# Reading an antibody interface, one swap at a time

Our target is a small bacterial protein containing a DUF1902 domain. The site spans a set of strands, their neighbouring loops and a helical face, mixing acidic side chains with hydrophobic ones.

Here is the target: MPARKTIHVKAIWDDEAKVWVAESDDVPGLITEANAWDRLMEKLRVLIPELLEANEILKQAGLPKQF

And here is the starting binder, an antibody Fv: VH: QVQLQESGPGLVKPSETLSLTCTVSGGSVSSDDYYWGWIRQPPGKGLEWIGSIYSSGRTNYNPSLKSRVTISVDTSKNQFSLKMNSMTAADTAVYYCARGQTFRSRLGAYAYLGAFGYWGQGTLVTVSS VL: QSALTQPPSVSGAPGQRVAISCTGSSANIGAGRLVHWYQQLPRTAPKLLIYGNNKRASGVPDRFSGSQSGTSASLVITGLQPEDEADYFCQSYDSSLGATVFGTGTKVTVL

Co-folded model of the target and the binder:
Amino acid sequence: MPARKTIHVKAIWDDEAKVWVAESDDVPGLITEANAWDRLMEKLRVLIPELLEANEILKQAGLPKQF
Amino acid sequence: QVQLQESGPGLVKPSETLSLTCTVSGGSVSSDDYYWGWIRQPPGKGLEWIGSIYSSGRTNYNPSLKSRVTISVDTSKNQFSLKMNSMTAADTAVYYCARGQTFRSRLGAYAYLGAFGYWGQGTLVTVSS
Amino acid sequence: QSALTQPPSVSGAPGQRVAISCTGSSANIGAGRLVHWYQQLPRTAPKLLIYGNNKRASGVPDRFSGSQSGTSASLVITGLQPEDEADYFCQSYDSSLGATVFGTGTKVTVL
């Protein structure tokens, strides 16, 4: 990962469902939710690196990662 | 393995409410790892996503249908359901229930990929006077 | 006015290569949203073929492959077989609609 690559995550509170919903245009496949901000941050910290690896965001990987 | 089966009436009169149920076997409808959807297909036409429901109970609906759609879960019966109000002839379609594909991290967190990996066989609903 | 447009039909002889395009916009595929592909054999439910742009679902032969570039995606079938005659649909998420969207569908005919 180039150090200059910024990853933007949008988090919105869904008041009807009482959850935070997170998604990102920079991390393909990232849609997740959690009932507390701290839990959402923990999920994001785990999911983002693995999704980027699986999606070959490093432009040259080429081969699909086994899920 | 997980299997899904739609059930409900095959004929609905105009202006009435459609009520369909999807029975899940070989898995749990309340699992935090999955999400569930309804998709329809008018005869001879393409697929239209109706909506999805997640383990939290959060729903997301097709904006064109949102005003008349409700998706819910009955954990005691291992089922999820679709209600669609104010049916018209344009709503005649095969209705499918489906389980959403997830990405599981090595540490057990899940993301909702948006794909549907398991589908029921579909049930035709005709709206006719 | 579908958010994802596919050619209505493509055809090929057995053994040939066919490609199916899925043209989106900056609100879906161009926003980095994943593309998934389904095969629908006559009178059956759709079956997931490709998910996450290029990953084959379990049991899908390696003659099926997917790719994404810019605002578009492509499903390629090499070594076309008679059993590949079916309808094919792409799917993505549209950020402006806040919704899952399916492509218009492509009928593949094996000559």
């Amino acid at each position: 990962m180039p150090a200059r690559k910024t990853i933007h995550v949008k988090a919105i509170w869904d008041d009807e469902a009482k959850v935070w919903v997170a998604e990102s245009d920079d991390v393909p496949g990232l849609i997740t939710e959690a009932n507390a901000w701290d839990r959402l941050m923990e999920k994001l910290r785990v999911l983002i690196p693995e999704l980027l690896e699986a999606n070959e965001i490093l432009k040259q990987a080429g081969l699909p990662k086994q899920f | 393995q997980v299997q899904l089966q739609e059930s409900g009436p095959g004929l609905v009169k105009p202006s009435e409410t459609l009520s369909l149920t999807c029975t899940v076997s070989g898995g749990s409808v309340s699992s935090d790892d999955y999400y569930w959807g309804w998709i329809r297909q008018p005869p001879g036409k393409g697929l239209e996503w109706i909506g999805s429901i997640y383990s939290s109970g959060r729903t997301n609906y097709n904006p064109s249908l949102k005003s008349r759609v409700t998706i819910s879960v009955d954990t005691s019966k291992n089922q999820f359901s679709l209600k669609m109000n104010s049916m018209t002839a344009a709503d005649t379609a095969v209705y499918y229930c489906a389980r959403g594909q997830t990405f599981r991290s090595r540490l057990g967190a899940y993301a909702y990929l948006g794909a549907f990996g398991y589908w029921g066989q579909g049930t035709l609903v005709t709206v006719s006077s | 006015q579908s958010a994802l447009t596919q050619p209505p039909s493509v055809s090929g002889a057995p053994g040939q290569r066919v490609a199916i395009s899925c043209t989106g916009s900056s609100a879906n595929i161009g926003a980095g949203r994943l593309v998934h592909w389904y095969q629908q054999l006559p009178r059956t439910a759709p079956k997931l073929l490709i998910y996450g742009n290029n990953k084959r679902a379990s049991g899908v032969p390696d003659r099926f492959s997917g790719s994404q570039s810019g605002t578009s995606a492509s499903l390629v079938i090499t070594g076309l077989q008679p059993e590949d005659e079916a309808d094919y649909f792409c799917q993505s998420y549209d950020s402006s609609l806040g919704a899952t969207v399916f492509g218009t569908g492509t009928k593949v005919t094996v000559l």

Every structure and outcome here is a computed prediction, untested by experiment. Binder residues carry HC or LC, for heavy or light chain, and are numbered sequentially along each; unlabelled residues belong to the target. Each trial modifies the incumbent, our best design so far.

## The acidic patches and the helical face

We begin with LC R33K. This CDR-L1 arginine forms salt bridges with the target's E23 and D25. The predicted call: no difference, so the incumbent stays. Lysine keeps those bridges, although HC R106 loses its link to E53. Apparently either positive side chain will serve here.

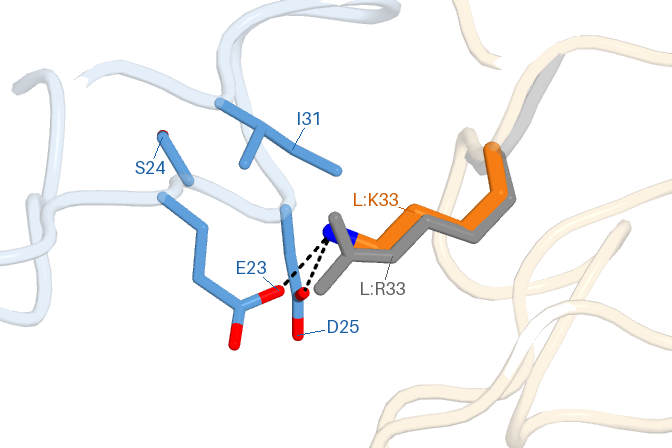
LC R33K near E23 and D25, with the old side chain gray, the new one orange and target residues blue, as in all close-ups. The close-ups each come from a single predicted structure, whose polar contacts are dashed; the description keeps to bonds found in a majority of the models.

Next comes HC S105Y/A109I, in CDR-H3. The serine grazes V46, L47 and E50, while the alanine rests on L47. Versus the incumbent, this variant is predicted to be by far the weaker binder. No reliable pose emerges. Both swaps add bulk beside the helix, so crowding is plausible, but we cannot say which is responsible.

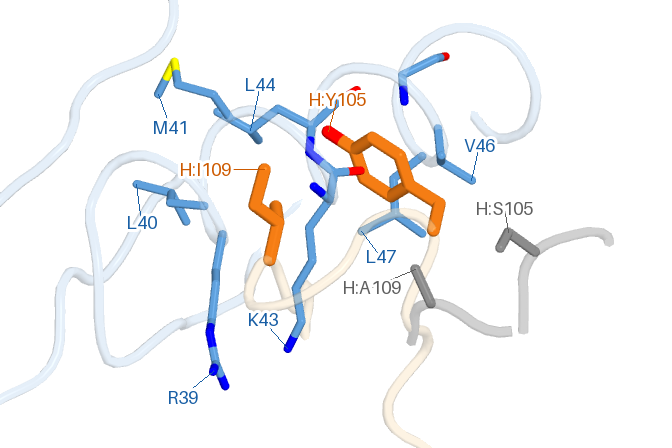
HC S105Y/A109I, laid onto the incumbent's pose, near K43, V46 and L47.

Now take HC R58K with LC R33K. HC R58, in CDR-H2, lies against D14, A17 and V21 and pairs with E33; LC R33 pairs with E23 and D25. It would seem that these swaps leave predicted affinity lower. The binding geometry becomes uncertain. Since the LC swap alone is neutral, suspicion falls on HC R58K: lysine keeps the charge but lacks arginine's broad, flat tip.

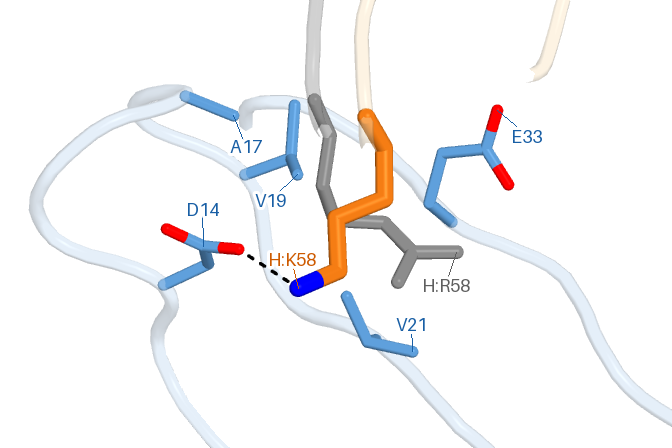
HC R58K near D14, A17, V21 and E33.

HC R58K/R106H changes that same E33 partner along with a CDR-H3 arginine, which leans on E50, hydrogen-bonds to it through the backbone and forms salt bridges with E50 and E53. Our note on this binder: it is expected to bind much worse. We get no dependable placement. Histidine is short and mostly uncharged, so the pair may weaken separate acidic anchors at once.

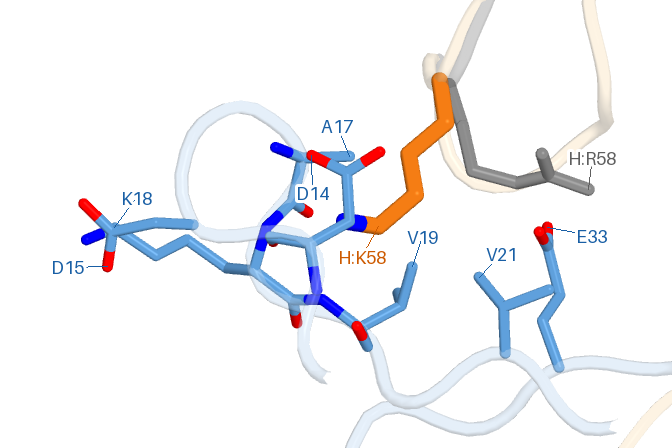
HC R58K, laid onto the incumbent's pose, near D14, V21 and E33.

With HC S56H/R58I we change a serine that hydrogen-bonds to E33 and the arginine that pairs with it. The computed call: worse. The variant has no well-defined pose. Isoleucine cannot offer E33 a countercharge, which may explain the result, though the histidine's share is unknown.

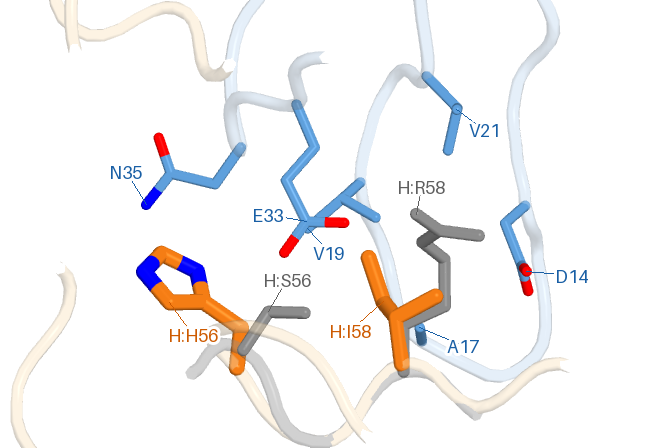
HC S56H/R58I, laid onto the incumbent's pose, near V19, V21 and E33.

Then a single swap, HC R106D, at the arginine facing E50 and E53. Against the incumbent, this is predicted to be the weaker binder. Its position on the target is unresolved, but the chemistry suggests a reason: a negative charge beside glutamates replaces attraction with repulsion.

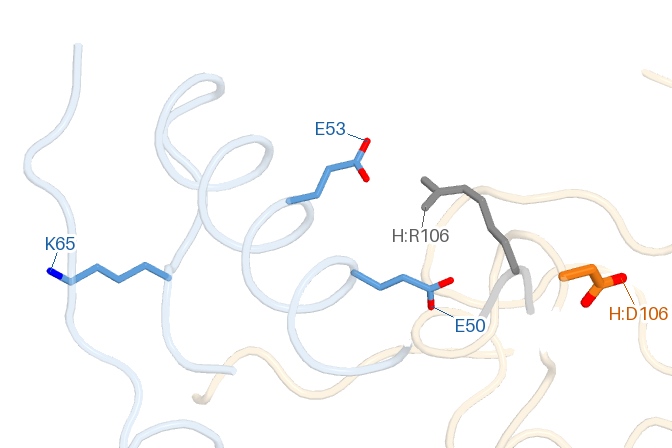
HC R106D near E50 and E53.

HC S105N/A109Q returns to the serine skimming the helix and the alanine on L47. It appears to leave modelled affinity lower, with no trustworthy pose. These replacements are polar, whereas the earlier pair was largely hydrophobic. What they share is extra size, so I suspect that space is tight at one or both positions.

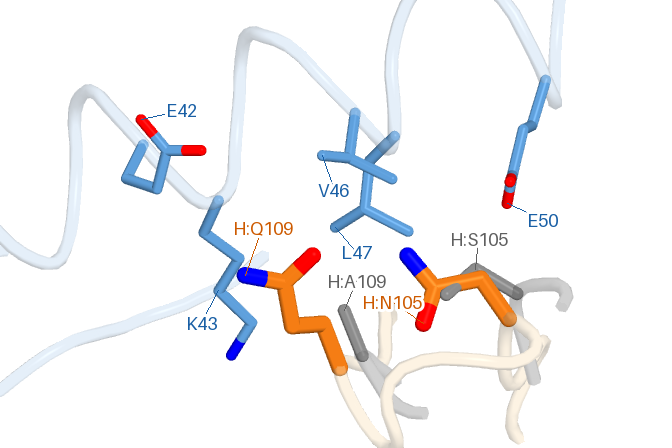
HC S105N/A109Q near K43, V46, L47 and E50.

In HC R58Y/R106T, we replace the arginines that engage E33 on the strand and E50 and E53 on the helix. The prediction for this binder is that it binds worse. It finds no convincing orientation. Both replacements can hydrogen-bond, but neither is positive, and these acidic surfaces probably want a charged partner.

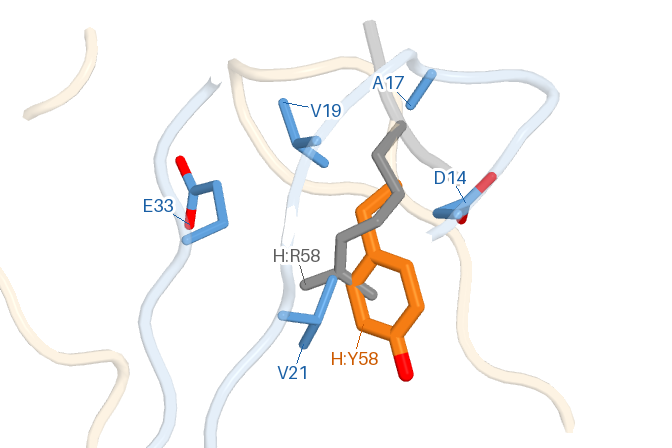
HC R58Y near D14, A17, V21 and E33.

## CDR-H3 and the loops around it

Consider HC L107N/Y112R. The leucine touches V46. The tyrosine lies along I31, T32 and E33, making a backbone-to-backbone hydrogen bond with I31. The predicted call: worse. Without a settled pose, we cannot trace new contacts. Losing the ring along the strand is a plausible cost, but this trial cannot separate the swaps.

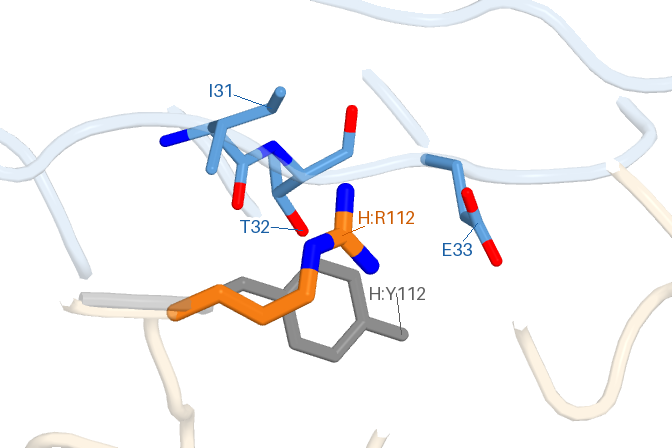
HC Y112R near I31, T32 and E33.

Over in CDR-L3, we try LC Y93R, at a tyrosine that only brushes E23. Versus the incumbent, this variant is predicted to be much the stronger binder, and it takes over. The arginine forms a salt bridge with E23 and rests against I31. It probably suits this spot because its charged tip meets the acid while its long stem covers a hydrophobic neighbour.

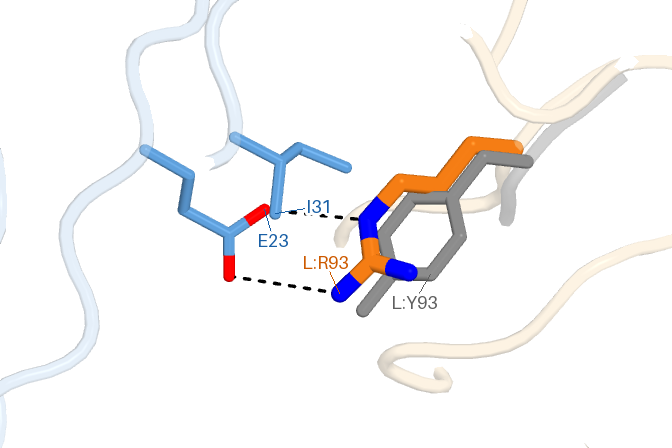
LC Y93R near E23 and I31.

On that background comes HC R106D/L107G. The arginine still engages E50, and the leucine sits on V46. These swaps seem to leave computed affinity far lower, and the pose becomes unreliable. The aspartate is already unfavourable by itself in the starting design, so repulsion is a likely contributor. We cannot read the glycine's effect from this pair.

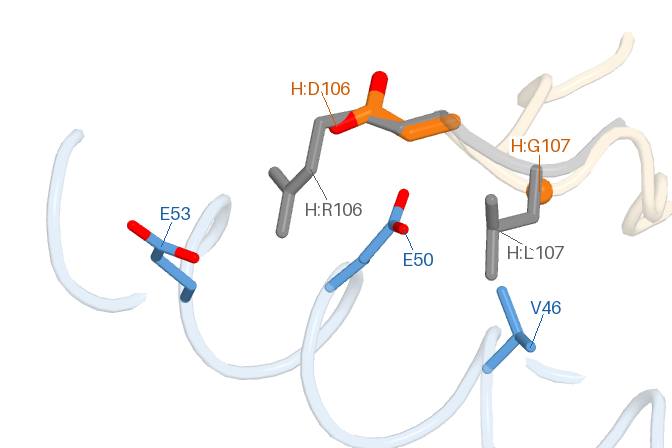
HC R106D/L107G near V46, E50 and E53.

Now HC Y34N joins LC R33K. The CDR-H1 tyrosine has no lasting target contact; the arginine bridges to E23 and D25. This binder is expected to bind better, and becomes the incumbent with both swaps. Lysine keeps the bridges, and asparagine makes no steady contact either. Elsewhere, HC S56 adds a backbone hydrogen bond to E33, HC L113 meets G29, and LC R93 settles against E23. The lysine's earlier neutrality hints at an indirect effect of HC Y34N, but that swap is never tested alone.

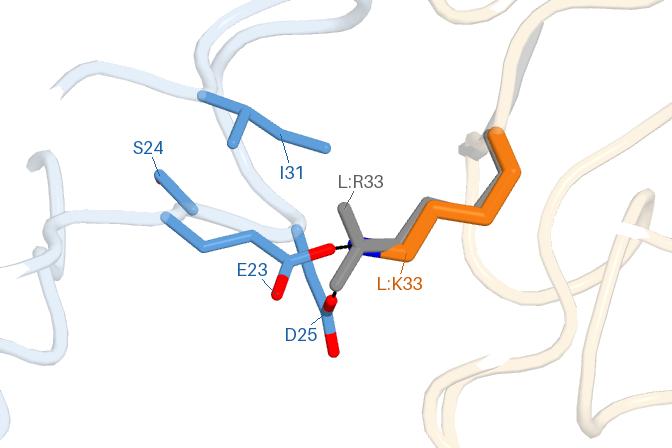
LC R33K near E23, S24, D25 and I31.

## The strand around E33 and the neighbouring helix

HC S56Y replaces the serine now hydrogen-bonded to E33 through both side chain and backbone. The modelled call: no difference, and we keep the serine. Tyrosine gives up those bonds but spreads over V19, E33, A34 and N35. Meanwhile HC S55 makes a backbone hydrogen bond to E33, HC R58 reaches V19, and HC F103 reaches F67. The gains seem to offset the losses.

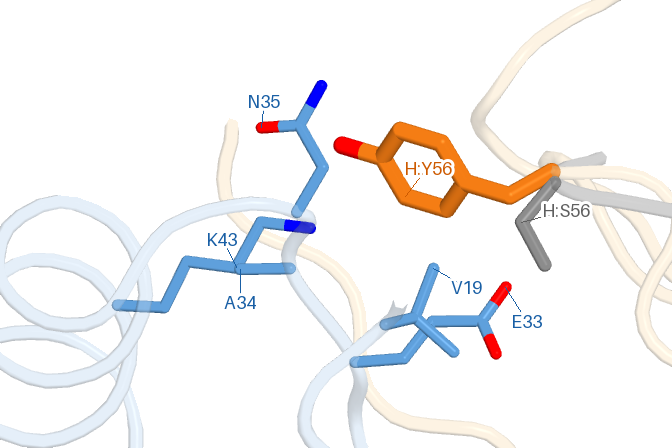
HC S56Y near V19, E33, A34 and N35.

Next is HC Y110R/Y112Q. The first tyrosine makes a backbone hydrogen bond to T32. The second has its backbone bond to I31, covers I31 through E33, and now hydrogen-bonds to E33. Compared with the incumbent, the variant is predicted to be the weaker binder. The backbone bonds at these positions survive, but glutamine contacts only I31. HC S56 loses its backbone bond to E33, while HC D33 gains a salt bridge with K43. Reduced coverage of the strand is the likeliest cost, though neither swap is isolated.

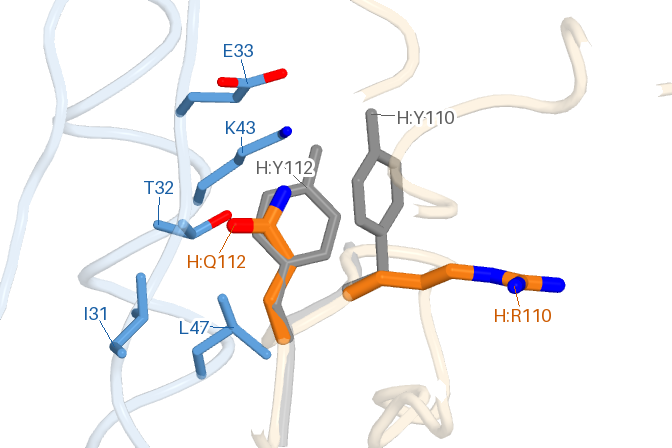
HC Y110R/Y112Q near I31, T32 and E33.

HC S56T/S105T adds a methyl group each to the serine bonded to E33 and the serine skimming the helix. It would seem that predicted affinity ends up lower. HC T56 keeps a hydrogen bond to E33, loses the backbone one and touches V19; HC T105 presses on V46, L47 and E50. But other contacts disappear: HC F103 with L47, HC A109 with K43, and HC L113 with G29. Perhaps the added bulk nudges CDR-H3 out of place.

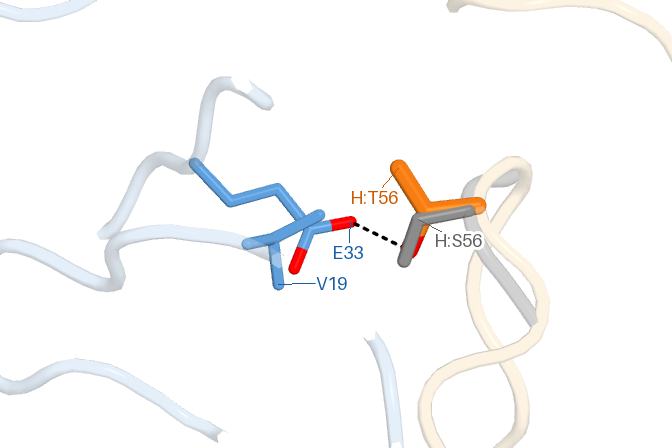
HC S56T near V19 and E33.

We pair HC R106K with LC L34G. The arginine bridges to E50 and E53 in this incumbent, and the CDR-L1 leucine covers P28 and G29. Our note here: expected to bind worse. Lysine keeps the packing and backbone bond at E50 but forms no salt bridge, and glycine lets go of the target's loop. LC R93 also loses its packing on E23, though LC K55 gains a hydrogen bond to N55. Either swap could account for the decline.

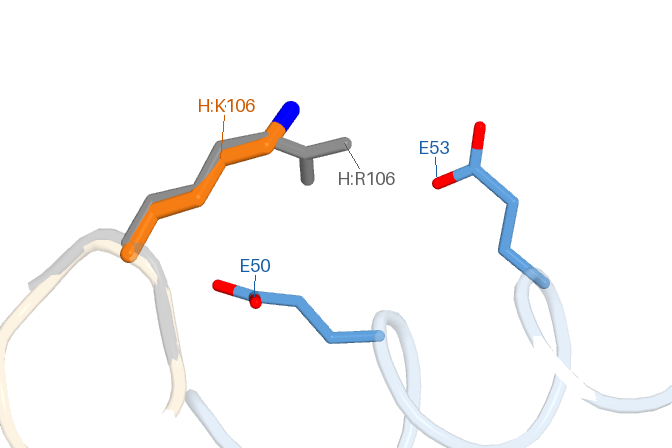
HC R106K near E50 and E53.

HC F103Y/Y112F adds a hydroxyl to the ring on L47, E50 and L51, and removes one from the ring along I31, T32 and E33. The predicted call: no difference, so the incumbent stands. HC Y103 keeps its packing, reaches F67 and hydrogen-bonds to E50. HC F112 keeps its packing and backbone bond but loses the hydrogen bond to E33. Either the rings matter more than the hydroxyls, or the changes cancel.

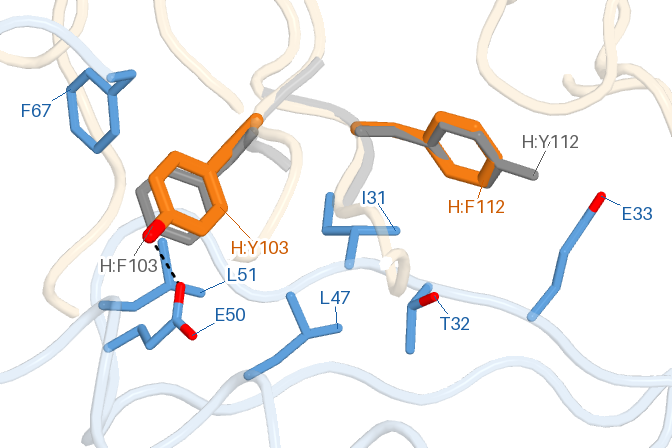
HC F103Y/Y112F near I31, E33, L47, E50, L51 and F67.

Take HC L107G/G117D, both in CDR-H3. The leucine rests on V46, and the glycine has no persistent target contact. Versus the incumbent, this variant is predicted to be the stronger binder, and we keep both swaps. Yet HC G107 only grazes V46, and HC D117 makes no steady contact. HC S56 loses its backbone bond to E33, and HC L113 leaves G29. The contacts do not explain this gain; a change in the loop's preferred shape is one possibility.

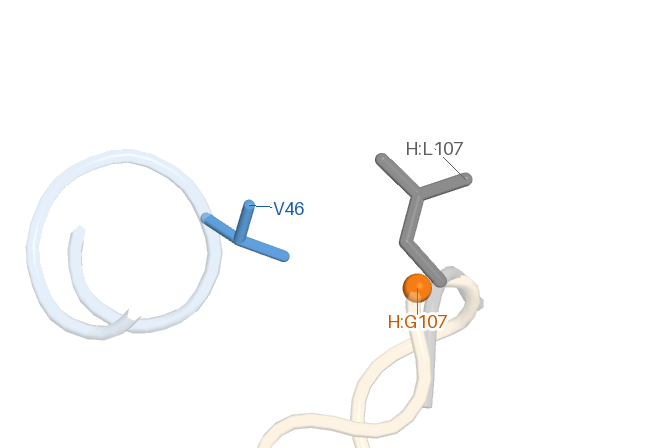
HC L107G near V46.

## What the target wants

That last variant is the best overall. It carries HC Y34N/L107G/G117D and LC R33K/Y93R, has a confidently modelled interface, and is predicted to bind far better than the starting design.

Here is its sequence: VH: QVQLQESGPGLVKPSETLSLTCTVSGGSVSSDDNYWGWIRQPPGKGLEWIGSIYSSGRTNYNPSLKSRVTISVDTSKNQFSLKMNSMTAADTAVYYCARGQTFRSRGGAYAYLGAFDYWGQGTLVTVSS VL: QSALTQPPSVSGAPGQRVAISCTGSSANIGAGKLVHWYQQLPRTAPKLLIYGNNKRASGVPDRFSGSQSGTSASLVITGLQPEDEADYFCQSRDSSLGATVFGTGTKVTVL

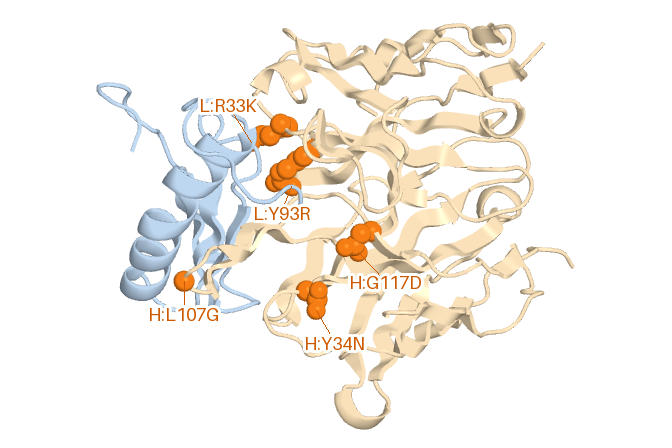
The final complex, with the target pale blue, the binder pale orange and side chains that differ from the start shown as orange spheres.

The predictions favour positive side chains facing the target's acids. The clearest case is arginine at LC 93, reaching E23 and I31. They also favour keeping arginine at HC 58 for E33 and at HC 106 for E50, while LC 33 accepts lysine or arginine for E23 and D25.

Between those anchors, they favour aromatic rings at HC 103, against L47 and L51, and at HC 112, along the strand where the HC 110 and HC 112 backbones hydrogen-bond. Small residues at HC 105 and HC 109, and leucine at LC 34 over P28 and G29, look worth keeping, although that evidence comes from paired swaps. HC 56 accepts serine or tyrosine, and the best design does without leucine at HC 107.

What the predictions discourage is an acid facing E50, extra bulk where CDR-H3 meets the helix, loss of the ring along the strand, and the assumption that lysine can always stand in for arginine.